Designing a minibinder against a Blautia 8-oxo-dGTP diphosphatase

The target is 8-oxo-dGTP diphosphatase from Blautia, a kind of enzyme that breaks down oxidized nucleotides. The sequence used may cover just one domain of the protein.

Target sequence: MAKNERTELMNICMIYDDKGNVLMQNRRKKVWPGVTFPGGHVELGESLVLSVIREIKEETGLDIEDVRLCGVKEWFEEDGTRAMVFFYKTCKYSGTLRSSREGEVFWAPLNKLKEYSLASDFERNLELFLSEEISELFYDPEEEHVLKSY

The binder is a 72-residue minibinder with three helices.

Starting design: GLTREEQEQALAIELFRLHRELDEARKAGDDPERARELKAEKSEVAIELAELMGGEDFNFTEVIRRLRRRRR

Predicted starting complex, target first:
Amino acid sequence: MAKNERTELMNICMIYDDKGNVLMQNRRKKVWPGVTFPGGHVELGESLVLSVIREIKEETGLDIEDVRLCGVKEWFEEDGTRAMVFFYKTCKYSGTLRSSREGEVFWAPLNKLKEYSLASDFERNLELFLSEEISELFYDPEEEHVLKSY
Amino acid sequence: GLTREEQEQALAIELFRLHRELDEARKAGDDPERARELKAEKSEVAIELAELMGGEDFNFTEVIRRLRRRRR
């Protein structure tokens, strides 16, 4: 018999340009505060790709295309729910940048990101976007506070 | 010579160029040798950028170690 598991599905997108910049968001929420890439959650019944396109439009005003899945990040909530974040990247965007109530958005040079108050795990998250050698970051419930790469 | 900051910026620009070219090569699918070369080039640039950016505030050192081990 198949095993069933509650899941919470989310996304994050690294949008980059030809000058070494990435689009950042300064999150206004108490959960996972700080500067990181924009994203949100997947709605019930929604395609993963269409979800990230919708979230980016809502949060940044940009229309994005040619999103590419870089990998996933997973952990388990206290109630046993598997949280999954799908990591996407793209350099194909159009439209006019605008911030939203989710937080201010802005372009920043990749090499200057250390100057910002980054959201937790940002450096490890960046590993999925930059490396061709891993596709998963996993908080193993058997090893407290240990983030593994696969 | 370039300053450290200018070197980091140049590497970020190159990394993102390789990102785009690798994605385009994979979509085209007509030159697997080129895709392999772009992937290797991108990995080398990512390592170099991580080494320059690395320090107490960034955990890029772990990425470098893994990339170097896999090339063996």
């Amino acid at each position: 018999m198949a095993k069933n598991e509650r899941t919470e599905l989310m996304n994050i997108c690294m949008i980059y340009d030809d000058k070494g910049n990435v689009l950042m968001q300064n999150r206004r929420k108490k959960v996972w505060p700080g500067v990181t890439f924009p994203g949100g959650h997947v709605e019930l019944g929604e395609s993963l790709v269409l979800s990230v396109i919708r979230e980016i439009k809502e949060e940044t005003g940009l229309d994005i295309e040619d999103v590419r899945l870089c990998g996933v990040k997973e952990w388990f909530e206290e109630d046993g729910t598997r949280a999954m974040v799908f990591f996407y990247k793209t350099c194909k965007y159009s439209g006019t940048l605008r911030s939203s109530r989710e937080g201010e958005v802005f372009w920043a040079p990749l090499n200057k990101l250390k100057e910002y108050s980054l959201a937790s795990d940002f450096e490890r998250n960046l590993e999925l976007f930059l490396s061709e050698e891993i596709s998963e970051l996993f908080y193993d419930p058997e090893e407290e506070h240990v983030l593994k790469s696969y | 010579g370039l300053t450290r900051e200018e070197q980091e910026q140049a590497l970020a620009i190159e990394l993102f160029r390789l990102h785009r070219e690798l994605d385009e090569a994979r979509k085209a699918g007509d030159d697997p040798e080129r895709a392999r070369e772009l992937k290797a080039e991108k990995s080398e640039v990512a390592i170099e950028l991580a080494e320059l950016m690395g320090g107490e505030d960034f955990n890029f050192t772990e990425v470098i170690r893994r990339l170097r081990r896999r090339r063996r």

The site spans target strands and loops around Y16 and K89, and a largely helical stretch from L110 to E133 that mixes nonpolar and charged side chains. All structures here are computed, and the rankings come from predictions, with no affinity ever measured. Each variant is built on the running best and compared with it.

What happens when the binder's first helix takes both R20->N and R26->Y? The variant ranks worse. R20 lies against target C91, whereas N20 hydrogen-bonds to target Y16. R26 forms a salt bridge with target E132, though close to the like-charged R68, and Y26 only grazes those two. Losing the salt bridge may matter, but the two mutations cannot be judged separately. Neither is kept.

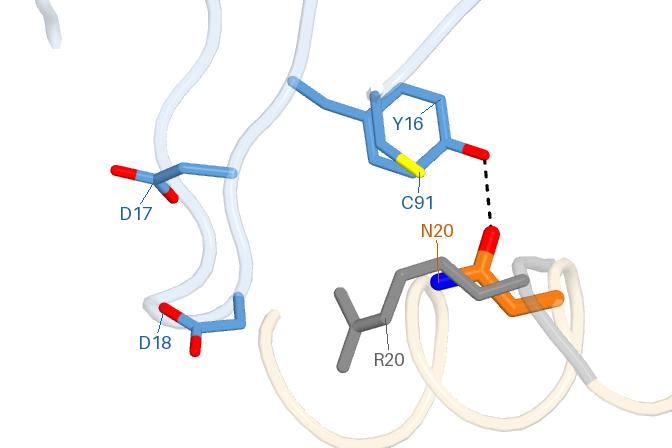
R20->N near target Y16, D17, D18 and C91, with the old side chain in gray, the new one in orange and target residues in blue. Only one of the repeated predictions is pictured each time, with dashes for its possible hydrogen bonds; the discussion ignores those that don't recur across predictions.

How about L2->M, at the binder's N-terminus? The ranking hardly moves. Neither leucine nor methionine makes lasting contact with the target, so this exchange of nonpolar side chains probably has little to act on. L2 stays.

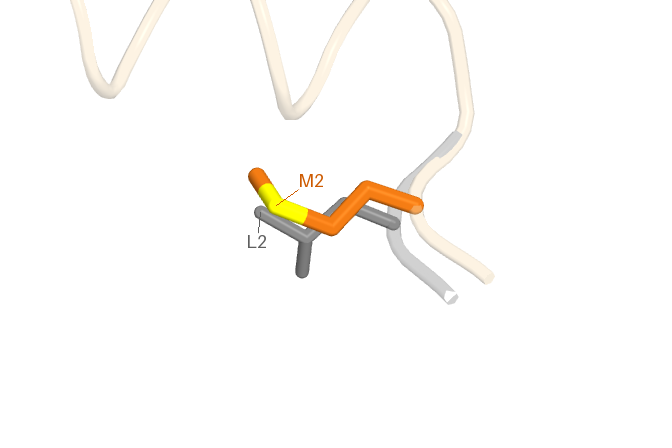
L2->M, with no target residue near enough to be drawn.

What does D57->L do in the loop between the binder's second and third helices? It ranks better and becomes the running best. D57 only brushes target E123, another acid, while L57 settles against target L110, L113 and L126. Binder F58 gives up its contacts with target L113, K114 and L118 as the loop's interactions rearrange. The likely benefit is that leucine can cover a nonpolar patch where a carboxylate would be costly to bury.

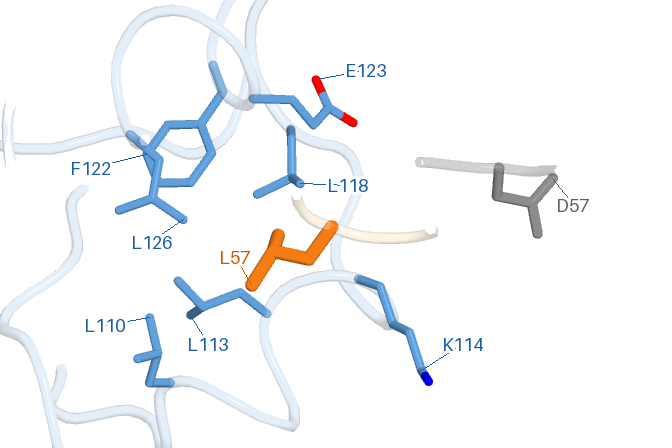
D57->L among target L110, L113, F122, E123 and L126, with the old binder laid onto the new pose.

Does E8->S, early in the first helix, change anything? This variant ranks about the same. In the running best, E8 touches target N111 and hydrogen-bonds to it, and serine does both too. A small hydroxyl seems able to fill this role without a charge. With nothing gained, E8 remains.

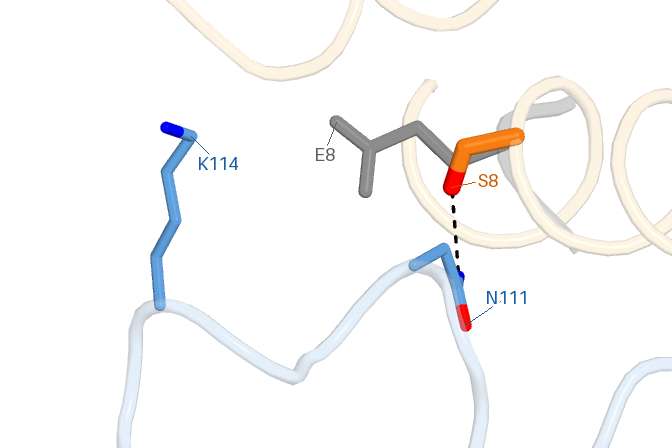
E8->S beside target N111 and K114.

What if the charge in the first helix is reversed with R20->E? The result ranks worse, and R20 is retained. Glutamate keeps arginine's contact with target C91 and adds a hydrogen bond to target Y16, but elsewhere the salt bridge from binder K39 to target E133 disappears. Both variants that replace R20 gain a bond to Y16 and still rank worse. One possible reading is that a long, positive side chain better suits a position near the target's acidic D17 and D18.

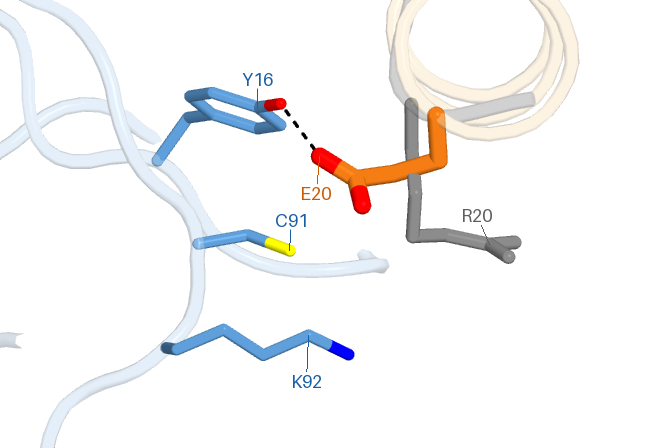
R20->E near target Y16, C91 and K92.

How does F60->Q fare, in the loop before the third helix? It ranks level with the running best. F60 rests against target E127 and L130, while glutamine makes only glancing contact with E127. The ring's contacts apparently contribute little at this stage, although F60 stays in place.

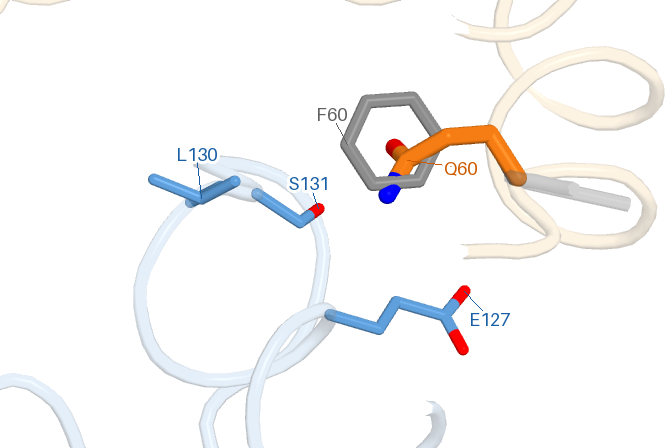
F60->Q near target E127, L130 and S131.

What comes of pairing E8->Y with D23->E in the first helix? The pair ranks far worse and is dropped. Y8 still touches target N111 but loses the hydrogen bond. D23 forms a salt bridge with target K89, and the longer E23 pairs with target R68 instead. Binder H19 also loses its packing against K89, and the K39 bridge to target E133 goes. A disturbed polar network could explain the fall, though neither mutation can be blamed alone.

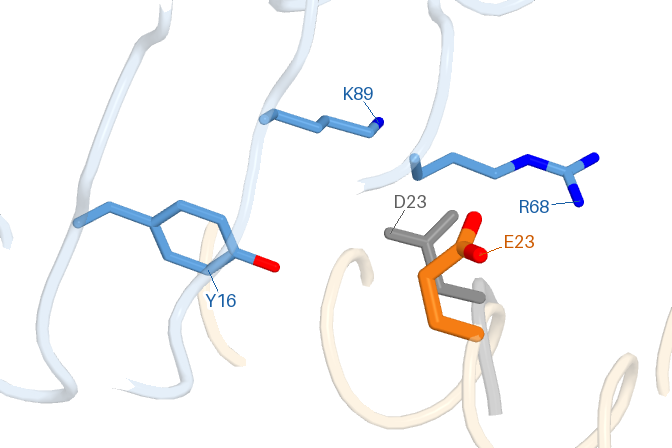
D23->E near target Y16, R68 and K89.

And E8->D on its own, which shortens the side chain but keeps its charge? It ranks worse, so E8 is kept. Aspartate remains against target N111 without hydrogen-bonding to it. Across this position, glutamate and serine make the bond and rank alike, while the variants carrying aspartate or tyrosine lack it and rank worse. That suggests the bond matters more than the negative charge.

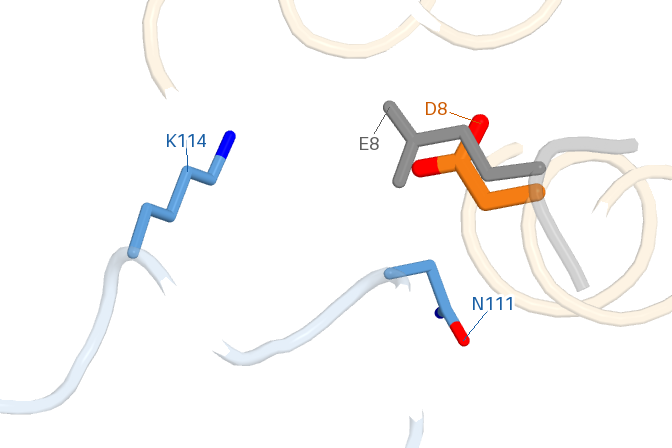
E8->D beside target N111 and K114.

What about adding a hydroxyl to the binder's loop with F60->Y? The ranking is essentially unchanged. Tyrosine keeps the contact with target E127 and trades L130 for the polar S131. Together with the glutamine variant, this points to a tolerant position at the edge of the interface. F60 again stays.

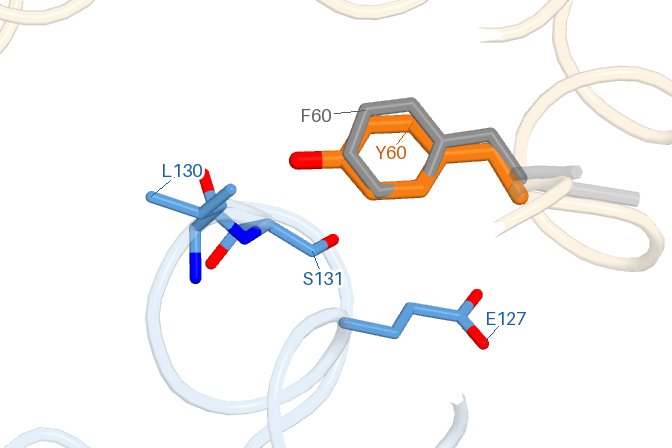
F60->Y near target E127, L130 and S131.

Where does A12->S, in the first helix, land? It ranks about even with the running best and is not adopted. Both alanine and serine sit against target L110. Serine is only a little larger, which is probably why the contact survives its added polarity.

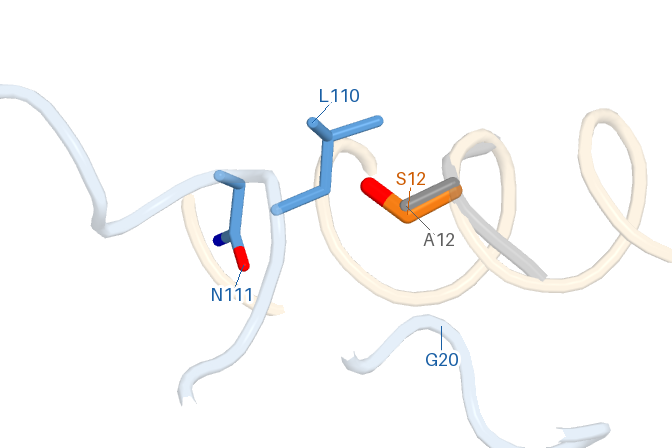
A12->S near target G20, L110 and N111.

What follows from F16->S, one turn further along the helix? This variant ranks far worse and is discarded. The F16 ring nestles among target Y16, G20, N21, V22 and L110. Serine gives all of that up for a hydrogen bond to the backbone of target D17, and the salt bridges from binder D23 to target K89 and from binder K39 to target E133 vanish too. The ring appears to be an anchor, filling a largely nonpolar hollow and positioning the residues around it.

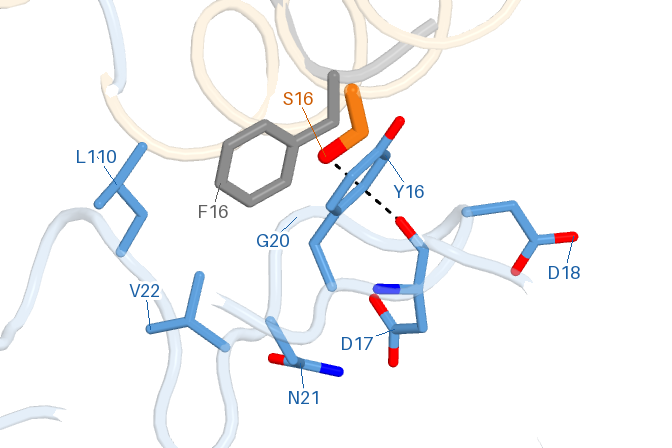
F16->S among target Y16, D17, G20, N21, V22 and L110.

How does the second helix respond to A46->L? The variant ranks better and takes over as the running best. Alanine makes no lasting contact with the target, but leucine reaches L130 and S131. Binder F60 meanwhile shifts from target L130 to L126. The larger nonpolar side chain plausibly fills spare room beside the target's helix.

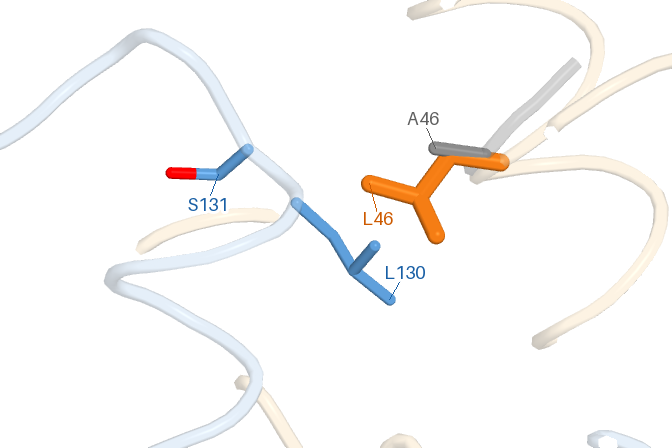
A46->L beside target L130 and S131.

What happens with H19->M in the first helix together with I64->R in the third? The combination ranks better, and both mutations are carried forward. H19 lies against target Y16 and K89 and hydrogen-bonds to K89. M19 gives up K89, keeps Y16 and reaches target L130, while binder L46 loses touch with target S131. Position 64 has no persistent target contact before or after. A flexible, nonpolar methionine may suit the space between a tyrosine and a leucine, but no variant separates its effect from that of R64.

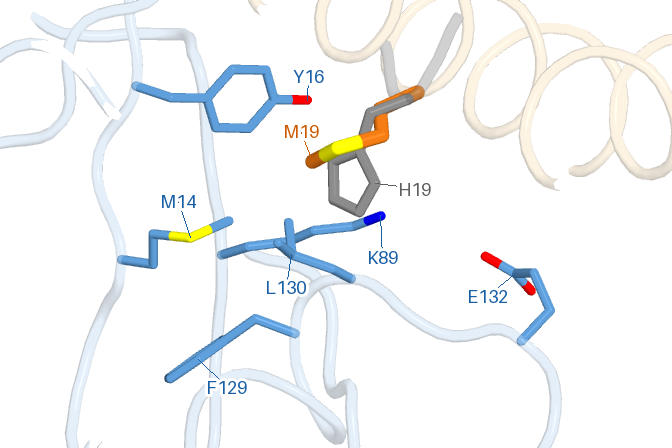
H19->M among target M14, Y16, K89, F129, L130 and E132.

Does L22->F, a turn further on, alter the ranking? It ranks much the same. Leucine and phenylalanine both lean on target E132, and a bigger ring presumably has little to gain against a charged residue. Nearby, binder M19 moves from target L130 toward M14 and K89. L22 is retained.

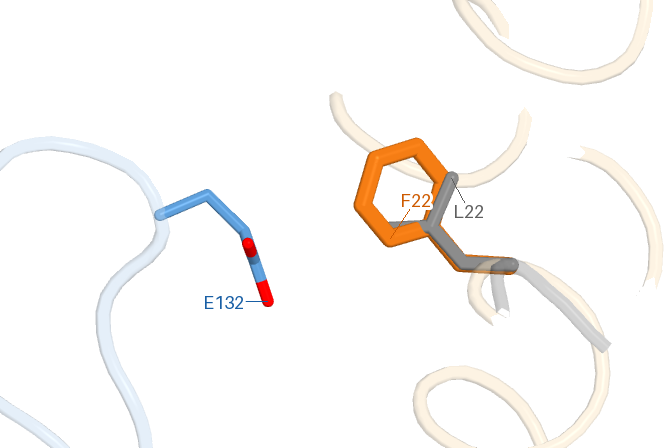
L22->F beside target E132.

What is the effect of L15->V in the same helix? There is no clear change in rank, and L15 stays. Leucine touches target L130, while the shorter valine no longer holds any contact with the target. Binder M19 picks up target M14 and K89, which may compensate, or the L15 contact may simply be a minor one.

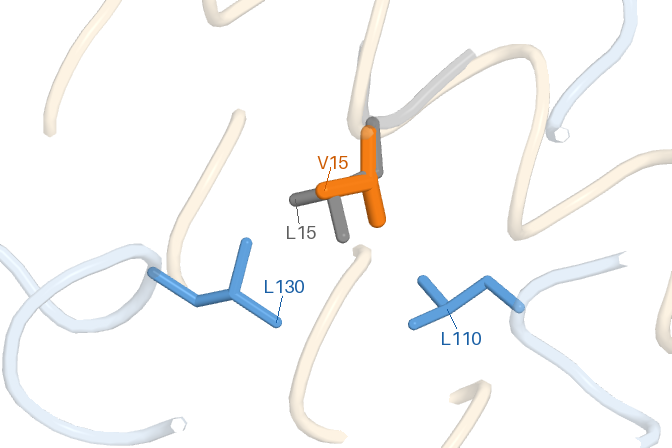
L15->V near target L110 and L130.

How does E56->D do, in the loop after the second helix? It ranks alongside the running best, so E56 remains. Glutamate rests against target K114, whereas aspartate leaves it and just skims target E123. The K114 contact seems to be dispensable.

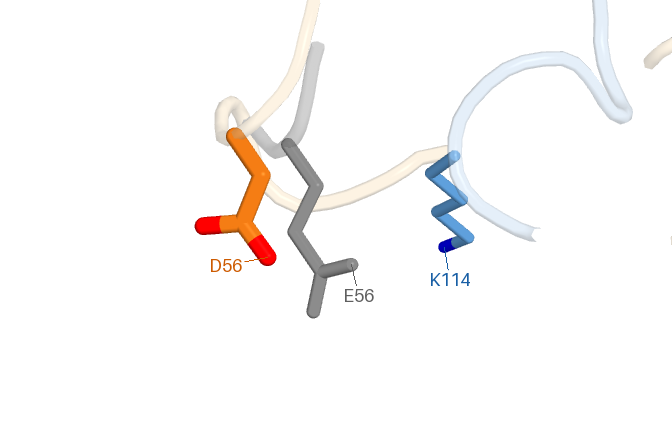
E56->D near target K114.

The best design overall carries D57->L, A46->L, H19->M and I64->R. It ranks far better than the starting design, and its interface is predicted with confidence.

Final design: GLTREEQEQALAIELFRLMRELDEARKAGDDPERARELKAEKSEVLIELAELMGGELFNFTEVRRRLRRRRR

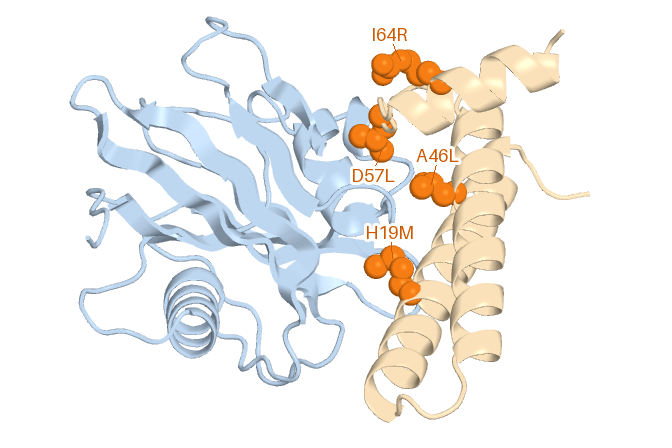
The whole final complex, with the target in pale blue, the binder in pale orange and the side chains that differ from the start as orange spheres.

For this target, the predictions favor a nonpolar center with well-placed polar contacts around it. Binder position 16 calls for a large nonpolar side chain such as phenylalanine against target Y16, V22 and L110. Position 57 favors leucine over aspartate, ending up against target L113, F122 and L126, with binder F58 covering target L110, L126 and L130. Leucine is also favored over alanine at position 46, although its direct contacts do not persist in the final model. Methionine at 19 fits between target Y16 and L130, with the caveat that it is only tested alongside R64.

Around that center, the predictions favor arginine at binder position 20 and a side chain at 8 that can hydrogen-bond to target N111, such as glutamate or serine. The final model also keeps salt bridges from binder E5 to target K112, from D23 to target K89, and from R26 and K42 to target E132, though none is tested in isolation. Binder positions 2, 12, 15, 22, 56 and 60 tolerate the substitutions tried. The choices to avoid are a small polar residue at 16, an acid at 20 or 57, aspartate at 8, and the pairs N20 with Y26 and Y8 with E23. A new hydrogen bond is not enough to improve predicted binding here when it comes at the cost of a side chain that already fits.